A tyrosine sits in a loop of a bacterial YdhG-like domain-containing protein, with arginine, lysine and glutamate among its neighbours. That protein is the target, and the binder is a 117-residue nanobody.

Target sequence: MAASVFEDKATMPDDKMLAKALGKSNRLWQEIKKHLKAEYGELIEEWKFYGQKSGWILKTLLKKRNLFFFIPLKGSFHVSFVFGEKAVAAVEKSGLPKELITELKNARKYAEGRGLRIDVKNSADLEHIKKLVGIKVNN

Starting nanobody: EVQLVESGGGLVQPGGSLTLSCAASGFDSDDYSMAWYRQAPGKKRELVAFISSSGRTEYMDSVKGRFTISRDNAKNSVYLQMNSLRAEDTAVYYCAAVLFDFEPYSWGQGTLVTVSS

All structures and outcomes here are computed predictions; none comes from an experiment. Residues are numbered sequentially along each chain, not by an antibody scheme. The starting nanobody, initially the best design so far, cannot be placed on the target with confidence.

The first variant, G26W in the binder's CDR1, is predicted to be harmless, leaving the design about level with the start. Neither glycine nor tryptophan yields a reliable pose, so there are no contacts to compare. The swap is not kept.

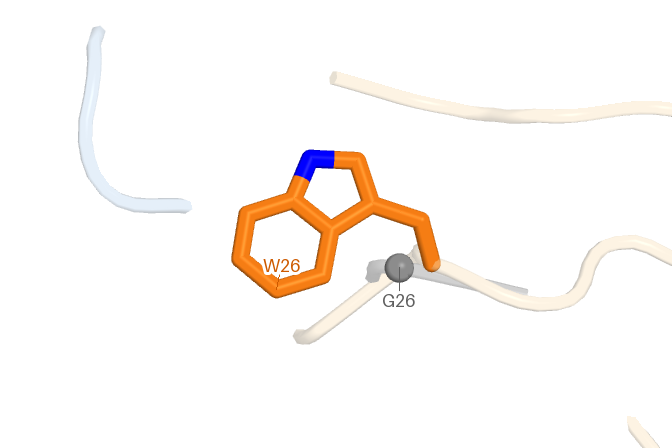
G26W is shown with the old binder laid onto the new pose, the old residue gray and the new orange; target residues, blue in close-ups, are too distant to be drawn. Throughout, dashed lines are the polar contacts of just the one model drawn; some don't hold up in repeat predictions, and the text doesn't count them.

Y105L, in CDR3, is predicted to be harmful. The binder's placement is uncertain with either side chain, which leaves the decline unexplained. Tyrosine stays.

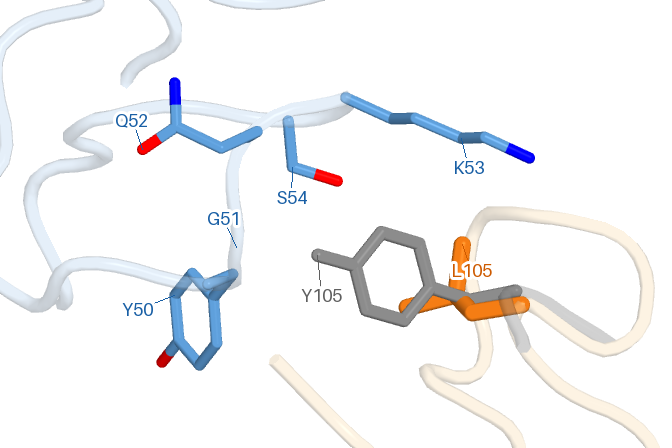
Y105L is shown beside target residues Y50 through S54.

The CDR3 swap D101M is predicted to be helpful. A definite pose emerges, with the methionine lying against target V82, Y110, E112, G113 and R114. A flexible, uncharged chain probably suits the valine, the aromatic ring and the carbon stems of the charged residues better than a short carboxylate does. This variant becomes the best design so far.

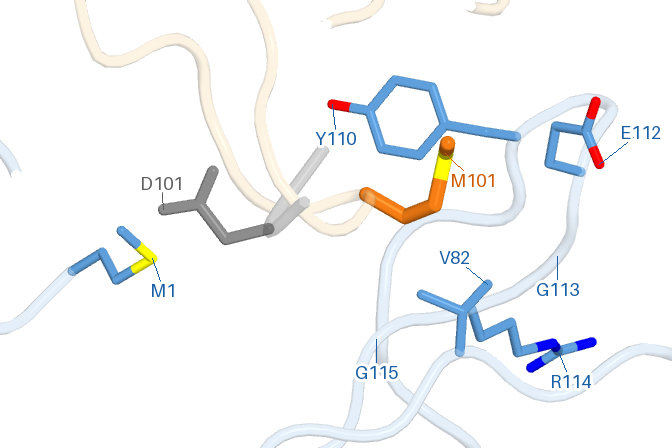
D101M is shown among target V82, Y110 and E112 through G115.

On that background, E103Y is predicted to be harmful. The binder's glutamate only grazes target R108 and Y110, yet with tyrosine in its place the pose becomes uncertain. A bulky ring may be hard to accommodate here, although such light contacts offer little evidence. The swap is dropped.

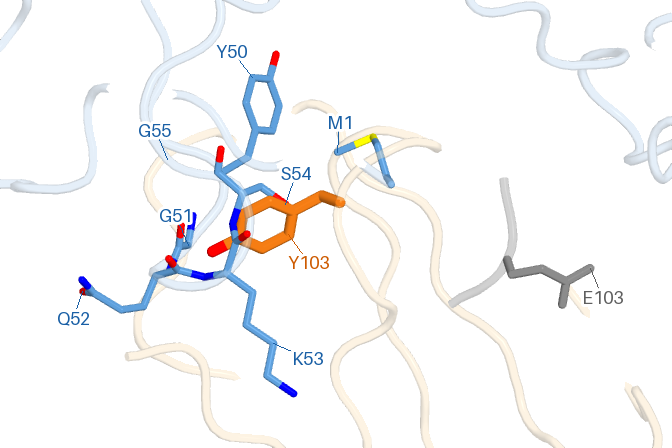
Binder E103Y, laid onto the earlier design's pose, is shown with target M1 and Y50 through G55.

Pairing D28F in CDR1 with S52H in CDR2 is predicted to be harmful. Beforehand, binder D28 lies at the fringe of target K48 and F49, while binder S52 rests against target E112 and hydrogen-bonds to it. Afterward there is no dependable pose. Histidine may be too large for the serine's place, but the two effects cannot be separated, and neither swap is kept.

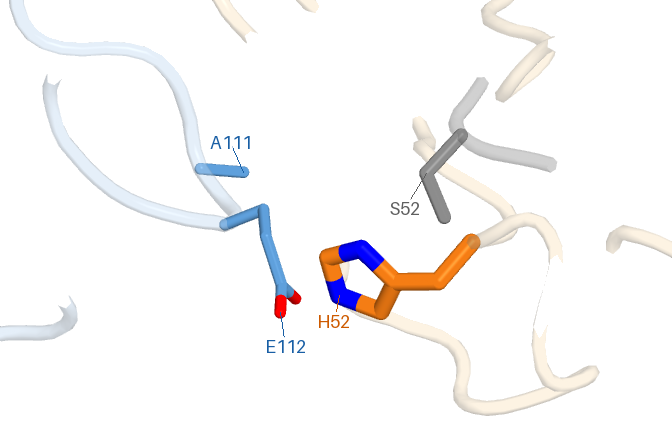
S52H is shown with target A111 and E112.

Together, the CDR3 swaps V98L, E103A and Y105W are predicted to be harmful. In the best design so far, binder V98 leans on target Y110, binder E103 brushes target R108 and Y110, and binder Y105 hydrogen-bonds to the backbone of target Y50. The variant cannot be placed reliably. Any of its swaps could be responsible, and all are discarded.

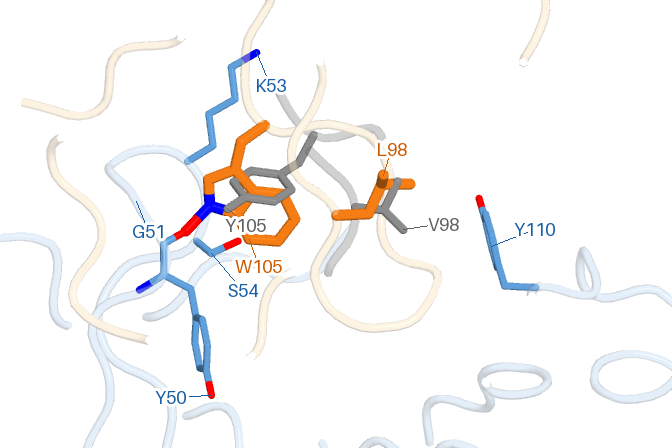
Y105W and V98L are shown with target Y50, G51, K53, S54 and Y110.

In CDR2, E58Q is predicted to be helpful. The glutamate hydrogen-bonds to the backbone of target A111. Glutamine keeps that bond, adds one to the backbone of target K109 and settles against target Y110, although binder V2 loses touch with target G51. An amide can both donate and accept hydrogen bonds, which probably makes it a better partner for exposed backbone than a carboxylate. E58Q is carried forward with D101M.

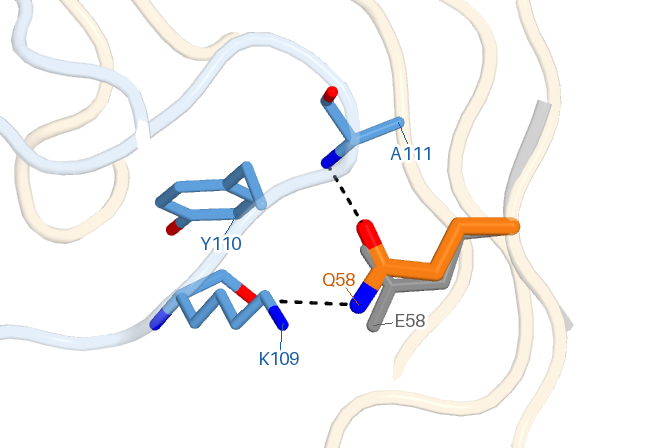
E58Q is shown next to target K109, Y110 and A111.

A variant combining R56N, M101D and F102L is predicted to be harmful. Binder R56 lies along target A111 and E112 and forms a salt bridge with the latter, whereas asparagine scarcely reaches A111. Aspartate gives up the methionine's packing and its backbone hydrogen bond to target G115, leaving only glancing contacts.

At binder position 102, phenylalanine covers target S80 and G115 through R117. Leucine keeps the backbone hydrogen bond to target Y110 but shifts onto much of the surface that methionine has vacated. Other links to target Y50, R108 and E112 also disappear. The losses are too widespread to assign to one swap, and the variant is set aside.

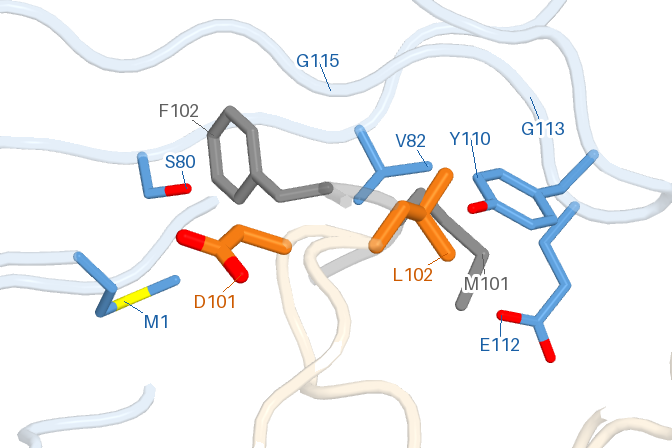
F102L and M101D are shown with target S80, V82, Y110, E112, G113 and G115.

Made alone, S52N is predicted to be harmful. Like serine, asparagine touches target E112 and hydrogen-bonds to it. Its neighbours change, however: binder S54 loses its hydrogen bond to that glutamate, and binder R56 loses its salt bridge. The larger side chain seems to disturb the polar cluster, and a new contact between binder Y105 and target M1 apparently does not compensate. Serine is retained.

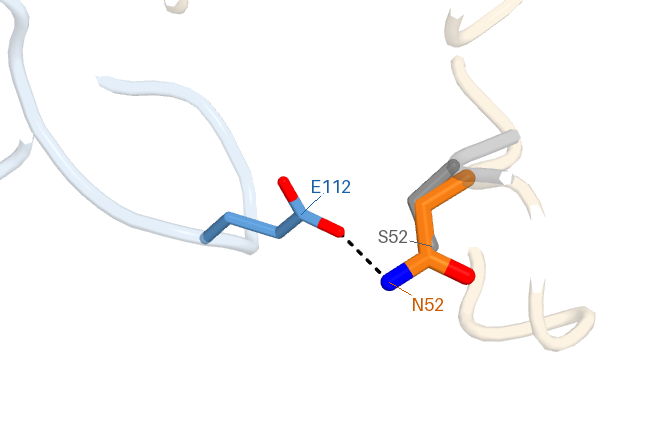
S52N is shown with target E112.

The binder swap E103W is predicted to be harmful. In the best design so far, this glutamate forms a salt bridge with target R108, while tryptophan simply rests against the arginine. The lost charge pair may contribute, but the result with E103Y suggests that large aromatic rings are themselves a poor fit here. Tryptophan is not adopted.

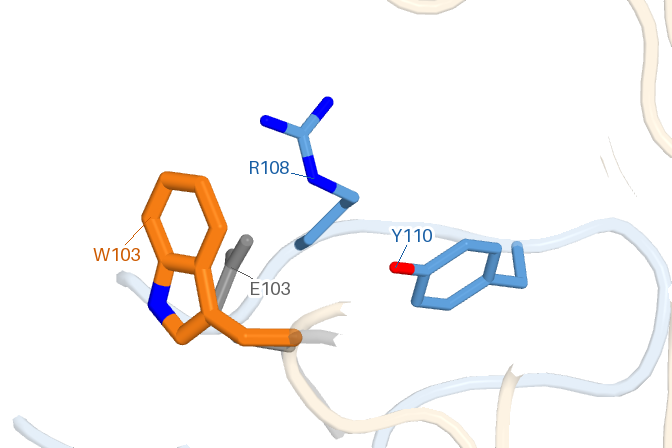
Binder E103W is shown with target R108 and Y110.

D31L in CDR1 and V98I in CDR3 are jointly predicted to be helpful. Leucine keeps the aspartate's contact with target Y50 but gives up a hydrogen bond to it, along with salt bridges to target K48 and K59. Isoleucine sits on target Y110, as valine does.

The surroundings also adjust. Binder V2 meets target K53, binder G26 pairs backbone to backbone with target Q52, and binder Y32 hydrogen-bonds to target S54. Meanwhile, binder S29 and F100 leave target Y50, and binder R56 loses its salt bridge to target E112. Exposed salt bridges often contribute little because water competes for the charges, which may be why the exchange pays. Neither swap can be credited alone, and both enter the best design so far.

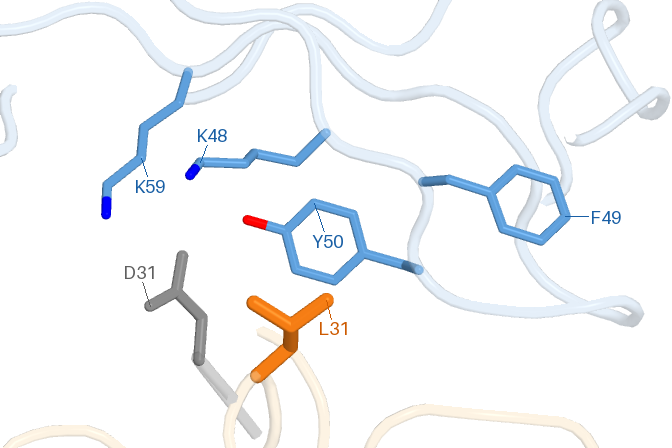
D31L is shown with target K48, F49, Y50 and K59.

The reversion M101D, now on its own, is predicted to be harmful. Aspartate forms a salt bridge with target R117 but abandons the methionine's patch around target V82 and Y110. Binder F102 moves onto those residues and off target G115 and L116, and the backbone bond between binder G26 and target Q52 is lost. A charge pair seems a poor substitute for filling this patch, and methionine remains.

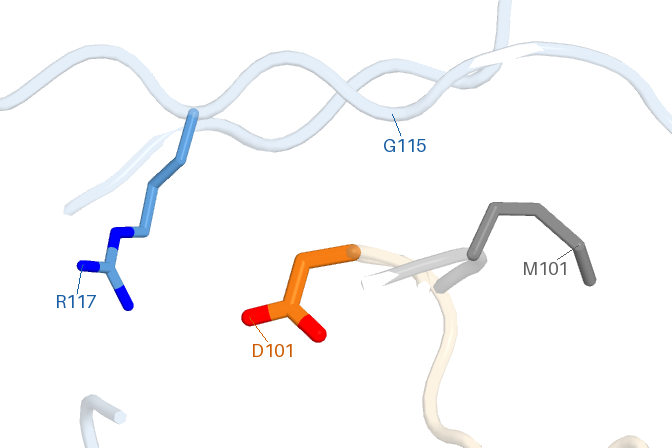
M101D is shown with target G115 and R117, the old binder laid onto the new pose.

At the same position, M101I is predicted to be very harmful. Methionine nestles among target V82, Y110, E112, G113 and R114, but isoleucine gives no trustworthy pose and is rejected. Hydrophobicity alone therefore appears insufficient. Isoleucine branches close to the backbone and probably lacks the reach and flexibility that this site requires.

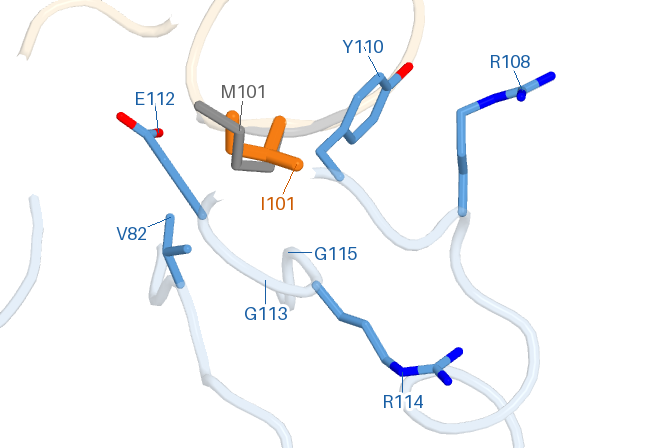
M101I is shown with target V82, R108, Y110 and E112 through G115.

The CDR3 combination F102Y, E103R and Y105D is predicted to be helpful. Tyrosine preserves the phenylalanine's backbone hydrogen bond to target Y110 and its contacts with target G115 and R117, though not those with M1 and L116. Arginine forfeits the salt bridge to target R108 and only skims target Y110. Aspartate makes faint contacts near target M1 and K53, where binder Y105 was seated.

Elsewhere, binder L47 reaches target R108, binder F100 trades target I71 for Y50, and binder M101 regains its backbone bond with target G115. The swapped side chains do not explain the gain directly, so it may come from a better-seated loop. All three swaps are carried forward as a group.

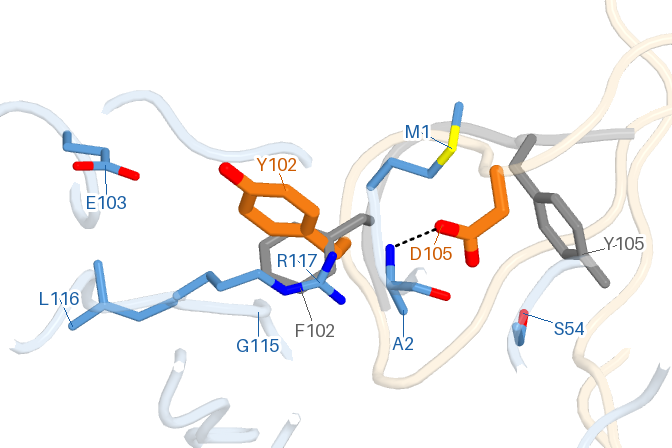
F102Y and Y105D are shown with target M1, A2, S54 and G115 through R117.

Introducing L99D with Y102K is predicted to be strongly harmful. Binder L99 rests on target Y50, whereas aspartate finds no lasting partner. Lysine leaves the tyrosine's place at target G115 and R117 for target V82, Y110 and E112, forming a salt bridge with the glutamate. Binder S52 and S54 lose their hydrogen bonds to that same glutamate, and binder R103 comes near the like-charged target R117. Lost nonpolar contact and competition for the glutamate are both plausible causes. Neither swap is retained.

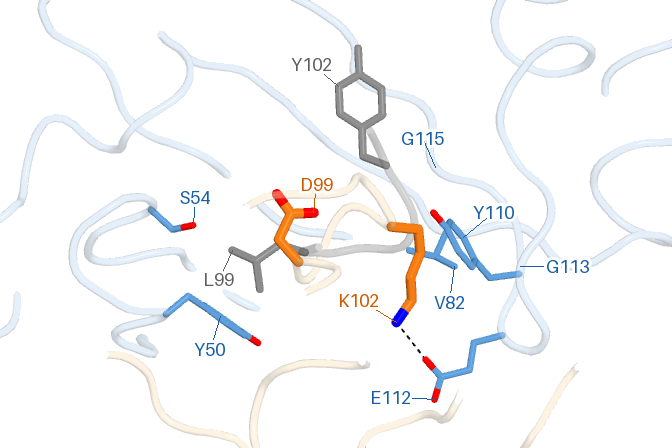
Y102K and L99D are shown with target Y50, V82, Y110, E112 and G115.

The variant carrying L31Y and F100L is predicted to be harmful. Tyrosine keeps the contact with target Y50 and adds target K48, and neighbouring CDR1 residues gain contacts too. However, binder F100 spans target Y50, I57, F69 and S80, of which leucine reaches only F69. Binder Y32 also loses its bond to the backbone of target Y50, and binder L47 parts from target Y110. The smaller side chain at position 100 may leave the strand surface underfilled, though it is not tested alone. Both swaps are dropped.

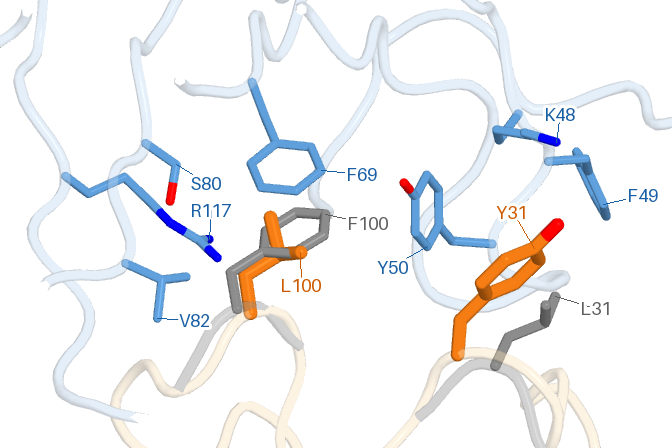
F100L and L31Y are shown with target K48, Y50, F69, S80 and V82.

The best design overall carries D31L, E58Q, V98I, D101M, F102Y, E103R and Y105D. It is predicted to be far better than the start, with a confidently modelled interface.

Final nanobody: EVQLVESGGGLVQPGGSLTLSCAASGFDSDLYSMAWYRQAPGKKRELVAFISSSGRTQYMDSVKGRFTISRDNAKNSVYLQMNSLRAEDTAVYYCAAILFMYRPDSWGQGTLVTVSS

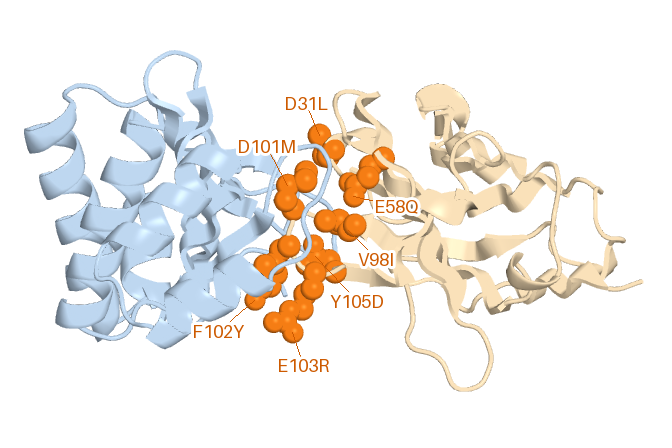
The whole final complex is shown with the target pale blue, the binder pale orange and the side chains that differ from the start as orange spheres.

The predictions favor a binder whose CDR3 lays largely nonpolar side chains across the target's strands and its loop tyrosines, Y50 and Y110. The clearest preference is for flexible, unbranched methionine at binder position 101, beside target V82 and Y110. Combined swaps give less direct support for aromatic rings at binder positions 100 and 102 and aliphatic side chains at 31, 98 and 99.

Around that core, the modelled interface relies on well-placed hydrogen bonds. Glutamine at binder position 58 meets the backbone of target K109 and A111, small serines at binder positions 52 and 54 hold target E112, and binder Y32 and Y37 bond to target Y50 and Y110, respectively.

In the binder, the predictions disfavor aspartate or isoleucine at 101, larger side chains at 52 and bulky aromatics at 103. They probably also disfavor charges at 99 and 102. A new salt bridge is not expected to repay the loss of the packing and hydrogen bonds that seat the loops.